# Mutating a minibinder against a Nocardioides DUF7674 protein

The target, a DUF7674 domain-containing protein from Nocardioides: MTELDDLARELFAAVPELREAMTEAGDDPVPDPDAPTLWLGEVGGALARRAERLAPDRFGEALAVVERHLAGSDQRMRNAICTGFLEALASAVSGHRLHPSLLAEHLGPQSRAYVDAWDQHTLGRSSLDPS

The starting binder, 89 residues long: MSRRRRRGRGRFDQDKFASRILKFLRRNGRHVGELEQALEDFFRENPGITDAKELVEKLKPFFKANLKDNPPLAESFIFAAEEAFESRR

Structure prediction before any mutation:
């Protein structure tokens, strides 16, 4: 699965600390082509846990990597990014593990549209708006 | 004559799969504490399943029943489980 490998390589280049964050959680930082959605959820969780300790531009770079792959990938990869990675970040925000303004400031437009729609369907409100 | 699959095809490991699904539920879920316990009970009540398809087919109605108030969340968990199943041989 070259698309997942490319995404992983770019994410770990943007946020090298992400490998350690995954390992500390008991997750494997090697991309799992058999279960990309589960794996991307593990990546999203690790990023959420490290987000407030990253230099501000590093979190933004990671989300920009995801946005490019979301825009450029086929439906299978788009589903894995959305259902795995983006829903993990949305859950982290509503669970108070990730500050909503940090995510809202750095999400790319397709990622933001997905998270907003997801929040409406599962919460009946936006998790990213302060009110 | 039906025997458990060879260890050489050990890409399906129920305990590893259960652990990853439980962690996914905790990570990606919204207010899933009671669901987490129910899922642990589900795996305890369905031990030793060596066929990933059989396990996923039991998980689908489990998620639908336990998340009837939040069907889109149930569909996300089902999608993740089906994806992992379809890649196994």
């Amino acid at each position: 699965m070259t698309e997942l490998d490319d995404l992983a390589r770019e994410l770990f280049a943007a946020v090298p600390e992400l490998r350690e964050a995954m390992t500390e959680a008991g997750d494997d930082p090697v991309p799992d082509p058999d279960a990309p959605t589960l794996w991307l959820g593990e990546v999203g969780g690790a990023l959420a846990r490290r987000a407030e300790r990253l230099a501000p531009d590093r979190f933004g770079e990671a989300l920009a990597v995801v946005e490019r792959h979301l825009a450029g990938s086929d439906q299978r990869m788009r589903n894995a990014i959305c259902t795995g990675f983006l829903e993990a970040l949305a859950s982290a925000v509503s669970g108070h593990r990730l500050h909503p303004s940090l995510l809202a400031e750095h999400l790319g437009p397709q990622s933001r549209a997905y998270v907003d729609a997801w929040d409406q369907h599962t919460l009946g409100r936006s998790s990213l708006d302060p009110s | 004559m039906s025997r458990r699959r060879r260890r050489g095809r050990g890409r399906f490991d129920q305990d590893k799969f259960a652990s990853r699904i439980l962690k996914f539920l905790r990570r990606n879920g919204r207010h899933v504490g009671e669901l987490e316990q129910a899922l642990e009970d589900f795996f305890r009540e369905n031990p030793g399943i060596t066929d990933a398809k059989e396990l996923v087919e039991k998980l689908k109605p489990f998620f639908k029943a336990n998340l009837k108030d939040n069907p889109p969340l149930a569909e996300s968990f089902i999608f993740a489980a089906e994806e992992a199943f379809e890649s196994r041989r």

The site is mostly helical. The binder's first helix lies across target L38 and E42, near an acidic loop carrying D27 and D32, and the following turn meets target S91. Its fourth helix runs from target W118 toward T37, with the tail continuing to D34. All structures and binding outcomes here are computed, not measured.

## R30M and F79L

Binder R30 forms a salt bridge with target D119, hydrogen-bonds to A90, S94 and T122, and packs against L123. Binder F79 rests on target T37, N79 and T83. If both mutations were made, predicted binding would be severely compromised. No reliable pose emerges. Methionine cannot reproduce arginine's polar network and leucine covers less surface than phenylalanine, so either could be responsible.

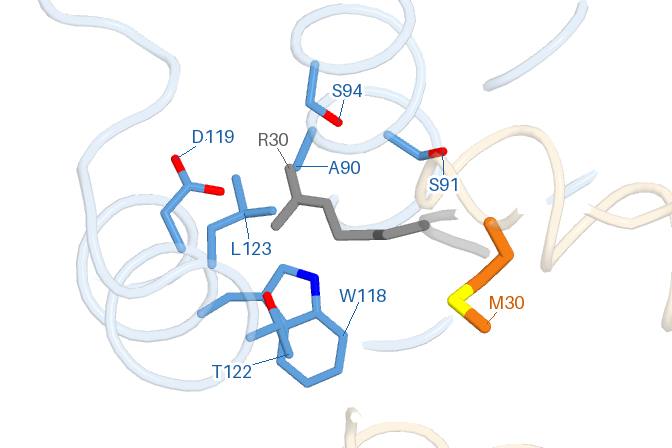
R30M laid onto the earlier pose near target A90, S94, D119 and T122, with the old side chain gray, the new one orange and target residues blue. The close-ups each come from a single predicted structure, whose polar contacts are dashed; a bond that most other predictions lack is treated as absent in the text.

## S87L

In the binder's tail, S87 touches target D34 and hydrogen-bonds to its backbone. With S87L, the binder is expected to bind much less avidly. Leucine finds no lasting contact, and binder R88 now lies near target R76. The lost hydroxyl and the meeting of positive charges may both contribute.

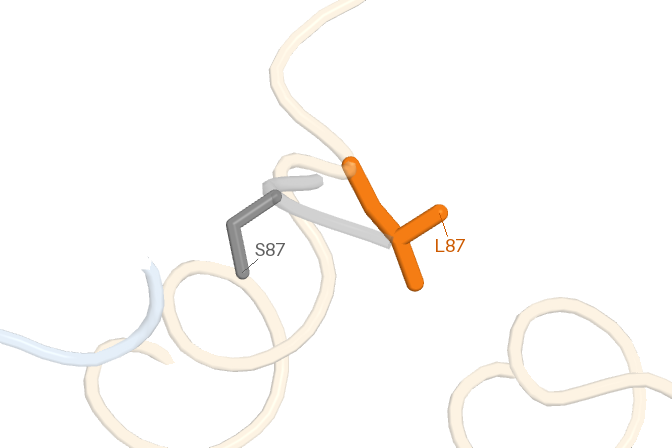
S87L, with the old binder laid onto the new pose and no target residue close enough to draw.

## R11F and R20F

Binder R11 has no regular partner, while R20, on the first helix, pairs with target D32 and E42 and leans on L38. As a result of these mutations, much of the predicted affinity is lost, and the binder cannot be placed with confidence. Putting a ring between acidic groups at position 20 is the likelier cause, though R11F is not tested separately.

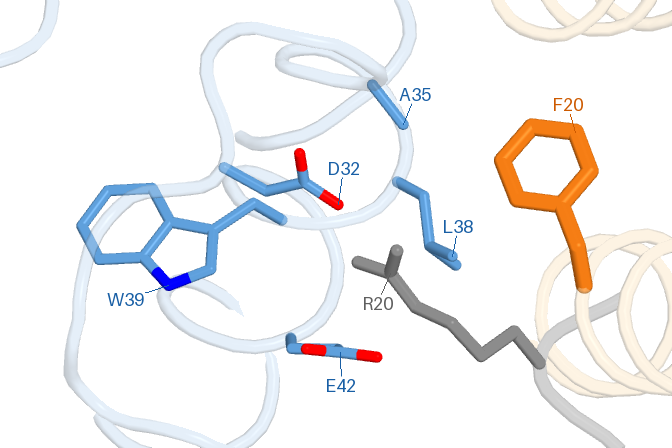
R20F with target D32, L38, W39 and E42.

## R27Q and P72V

Binder R27 forms a salt bridge with target D27 and packs on E42 and G45, but sits near the positive R49. Its backbone bonds to target S91 and R97. Binder P72 lies against target W118 and H121. If both were replaced, computed binding would be far weaker. Of R27's contacts, Q27 keeps only the bond to R97, and binder G29 lets go of S91. V72 retains proline's partners and adds T122. The loosened turn may explain the loss, but neither mutation can be singled out.

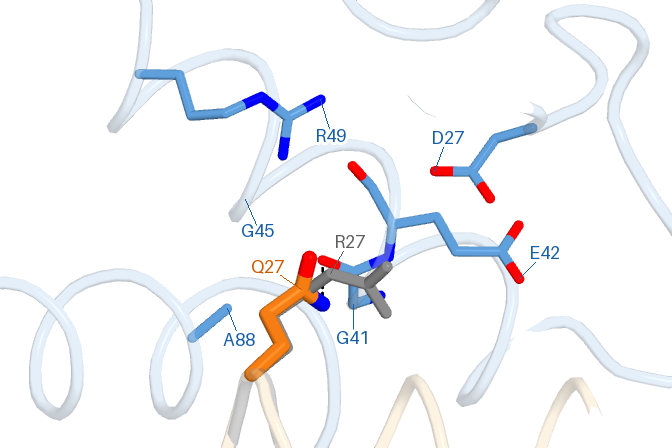
R27Q with target D27, E42, G45 and R49.

## E83D

Just past the fourth helix, binder E83 packs on target P36 and T37 and hydrogen-bonds to T37's side chain and backbone. With E83D, the binder is predicted to bind less avidly. Aspartate keeps these contacts and adds a salt bridge to target R76, while binder A80 reaches T37. The local contacts do not explain the decline, although the distant bond from binder G29 to target S91 disappears.

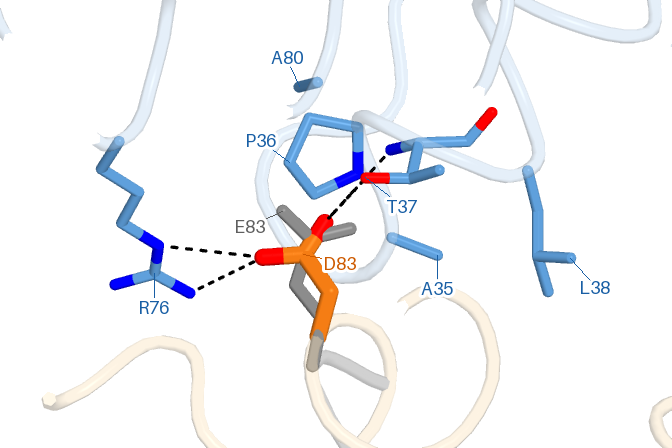
E83D with target P36, T37 and R76.

## P72A

Binder P72, early in the fourth helix, sets its ring against target W118 and H121. As a result of P72A, modelled affinity falls. Alanine only grazes those residues and T122, and binder R27 loses its backbone bond to target R97. Proline probably supplies useful packing and rigidity.

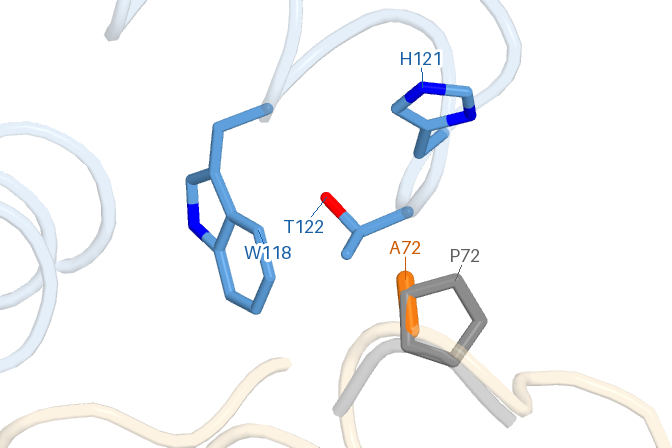
P72A with target W118, H121 and T122.

## G29E

Binder G29 sits in the turn after the first helix, its backbone bonded to target S91. If G29E were made, predicted binding would suffer badly. No dependable pose is found. The turn may need backbone angles that favor glycine, or may simply lack room for glutamate.

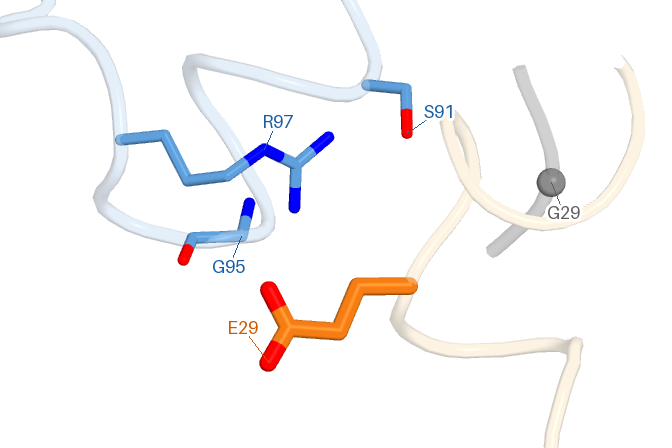
G29E laid onto the earlier pose near target S91, G95 and R97.

## R27N and E83D

The current lead is still the starting design, with R27 between target D27 and R49, and E83 on target P36 and T37. With R27N and E83D, the binder is expected to bind more avidly, and this candidate becomes the current lead. N27 gives up the salt bridge but keeps G45 and the backbone bond to S91, while D83 preserves glutamate's contacts. Binder F24 now reaches target G41, and binder A80 reaches T37.

Since E83D alone was unfavorable, R27N probably drives the gain, by itself or through the combination. A compact, neutral residue may escape repulsion from R49 and let the helix settle closer. Glutamine also removed the charge, but is longer and came with P72V.

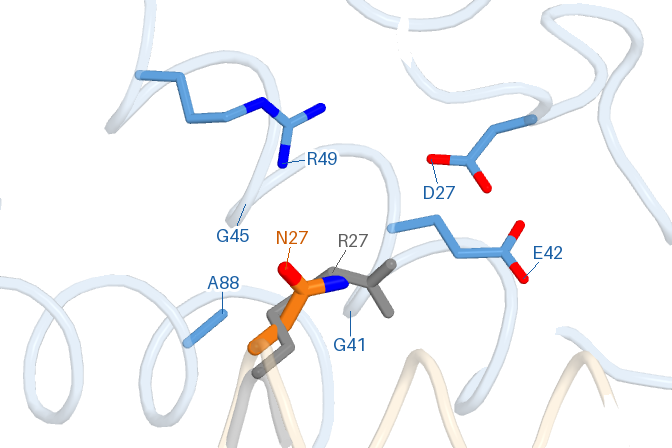
R27N with target D27, G41, G45 and R49.

## K23R

On the first helix, binder K23 pairs with target D27 and hydrogen-bonds to the backbone of A25 and G26. As a result of K23R, predicted affinity drops. Arginine keeps the salt bridge and packs on D27, but loses the backbone bonds. Lysine's compact tip seems to fit this loop better than a flat guanidinium.

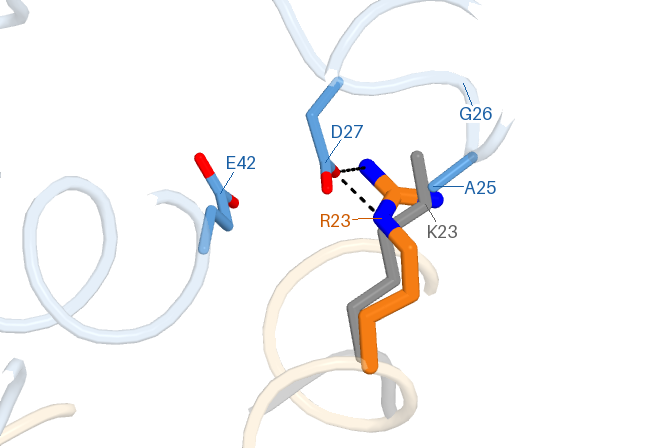
K23R with target A25, G26 and D27.

## D83S

Binder D83 packs on target P36 and T37 and bonds to both the backbone and side chain of T37. If D83S were made, predicted binding would be greatly compromised. Only a hydrogen bond to T37 survives, suggesting that a small hydroxyl cannot match the carboxylate's reach and charge.

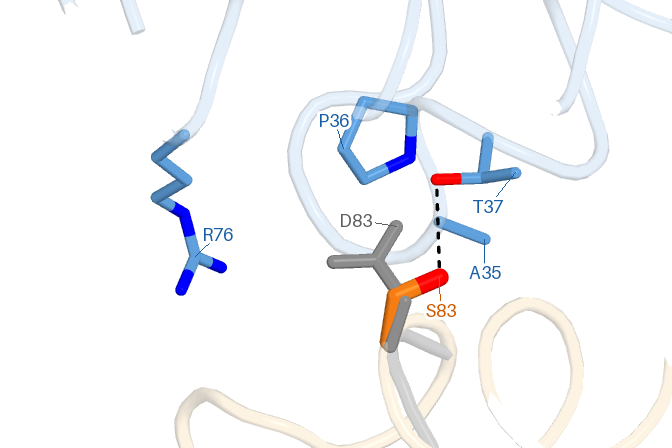
D83S with target P36, T37 and R76.

## R3E and A84L

Binder R3, near the N terminus, has no settled contact, while A84 nestles against target A35 and L38. With R3E and A84L, the binder is predicted to bind far less avidly. E3 remains free and L84 keeps alanine's partners, but binder I21 loses target L38. Leucine may crowd this patch, though the pair leaves the cause open.

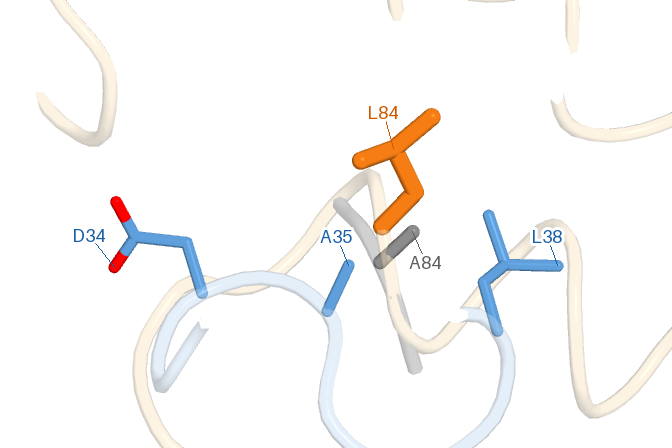
A84L with target D34, A35 and L38.

## A84K

Binder A84, still against target A35 and L38, now changes alone. As a result of A84K, predicted affinity is gained, and this candidate becomes the current lead, retaining R27N and E83D. Lysine lies against target D34, its backbone bonds to target R76, and binder F85 makes a main-chain hydrogen bond with target P33. Binder S76 leaves target W118, and D83 loses its bond to the T37 backbone. Unlike leucine, lysine moves off the hydrophobic patch toward an acidic residue, which plausibly reseats the tail, although no salt bridge appears.

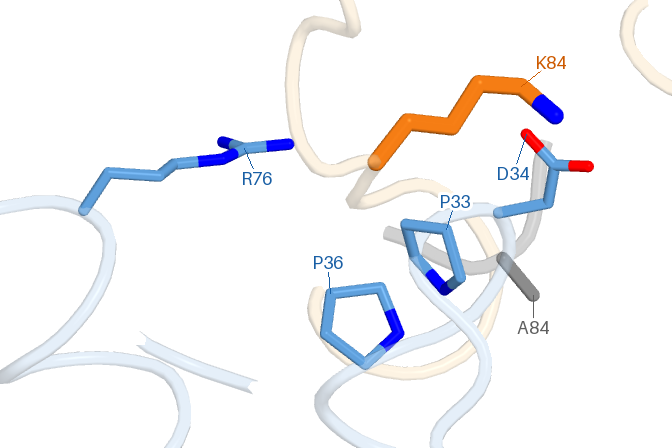
A84K, with the old binder laid onto the new pose, near target P33, D34, P36 and R76.

## D83N

In the current lead, binder D83 touches target P36 and hydrogen-bonds to T37. If D83N were made, modelled binding would be much poorer. N83 moves to target D34 and the pose shifts. Binder N28 trades the backbone of target T83 and G84 for S91, which N27 releases, while binder D69 and N70 pick up target H121 and W118. Asparagine is nearly the same size as aspartate, so this result, like serine's, points to a need for the carboxylate.

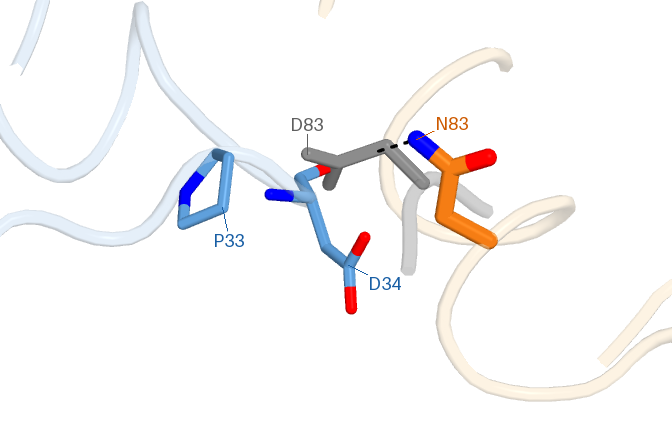
D83N, with the old binder laid onto the new pose, near target P33 and D34.

## R20Q and N27S

Binder R20 bridges target D32 and E42 and touches L38. Binder N27 packs on target G45, its backbone bonded to S91 and R97. With R20Q and N27S, the binder is expected to bind much less avidly. Q20 manages only a hydrogen bond to D32, and S27 merely brushes the target. Binder K23 loses target A25 and G29 loses S91. New links from binder K16 to D32 and from N28 to S91 apparently fail to compensate. Either mutation could be the cause.

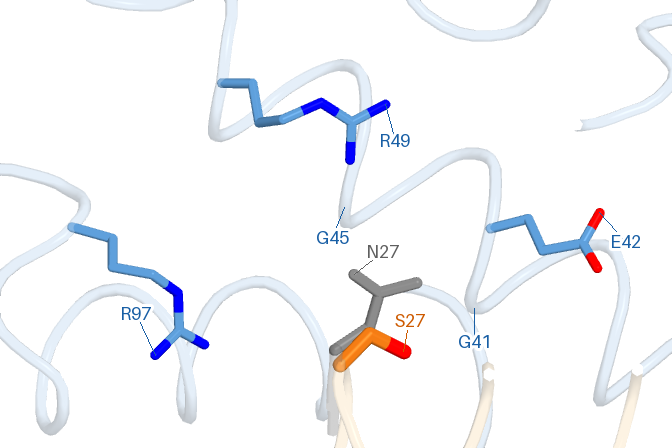
N27S with target G41, G45, R49 and R97.

## F24L and A80S

Binder F24 covers target T37, L38 and G41, and binder A80 meets T37 and L38 from the fourth helix. As a result of F24L and A80S, predicted affinity falls steeply, leaving no convincing pose. Shrinking one side chain and making the other polar probably undermines their shared hydrophobic patch, though their separate effects are unknown.

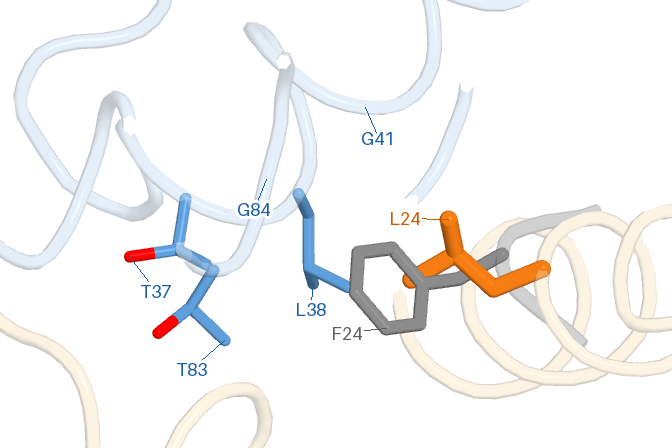
F24L with target T37, L38, G41 and T83.

## R3E

Binder R3 makes no lasting contact with the target. If its charge alone were reversed, computed binding would be about the same, and the current lead stays. E3 is equally unengaged. This suggests that A84L caused the earlier loss, although that candidate had a different background.

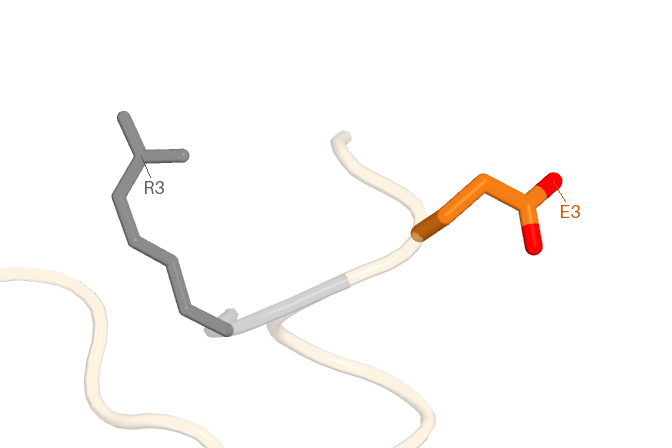
R3E, with the old binder laid onto the new pose and no target residue close enough to draw.

## R26M

Binder R26, on the first helix, only skims target R97. With R26M, the binder is expected to bind much as before, and the mutation is not kept. Methionine is just as peripheral, so charge here appears to matter little.

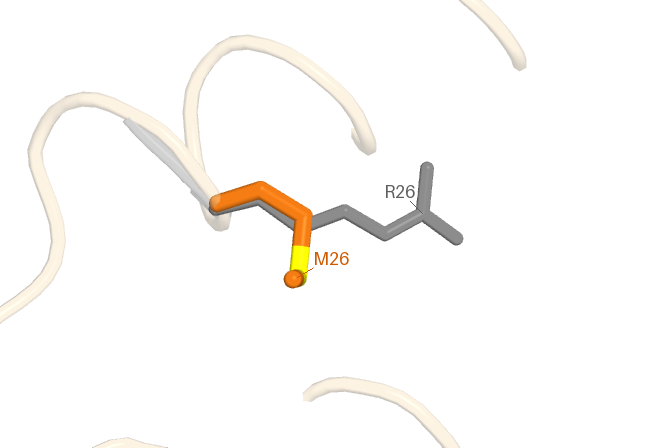
R26M, with no target residue close enough to draw.

## What the predictions favor

The best design carries R27N, E83D and A84K. It has a confidently modelled interface and is predicted to bind far better than the start.

Its sequence: MSRRRRRGRGRFDQDKFASRILKFLRNNGRHVGELEQALEDFFRENPGITDAKELVEKLKPFFKANLKDNPPLAESFIFAAEDKFESRR

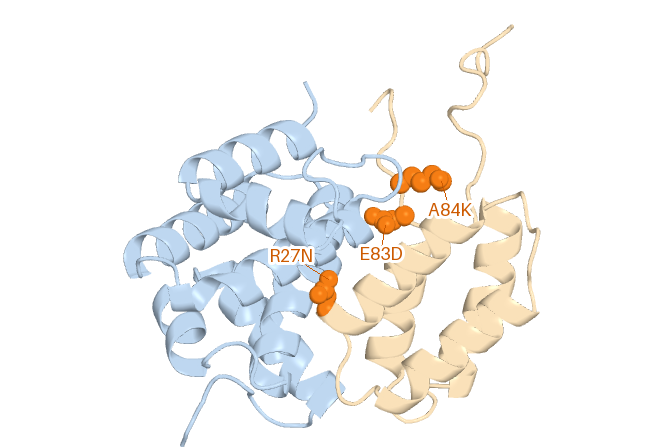
The final complex, with the target pale blue, the binder pale orange and side chains that differ from the start as orange spheres.

The predictions favor a hydrophobic center, with binder I21, F24, F79 and A80 around target T37 and L38. Beside it, binder R20 meets target D32 and E42, and K23 meets the D27 loop. The turn works best with N27, N28 and G29 held against the target around G84 and S91, and R30 reaching D119. Support for R20, F24, R30, F79 and A80 comes from contacts and paired mutations, and for I21 and N28 from contacts alone.

Binder P72 and L73 cover target H121 and W118. The tail favors a carboxylate at 83, with aspartate preferred only alongside N27, and lysine at 84 beside target D34. Positions 3 and 26 look tolerant.

The models argue against arginine at 23, glutamate at 29, alanine at 72, neutral residues at 83, and leucine at 87 and probably 84. Extra salt bridges are no guarantee of better predicted binding here, where the fit of side chains and backbone seems to matter as much.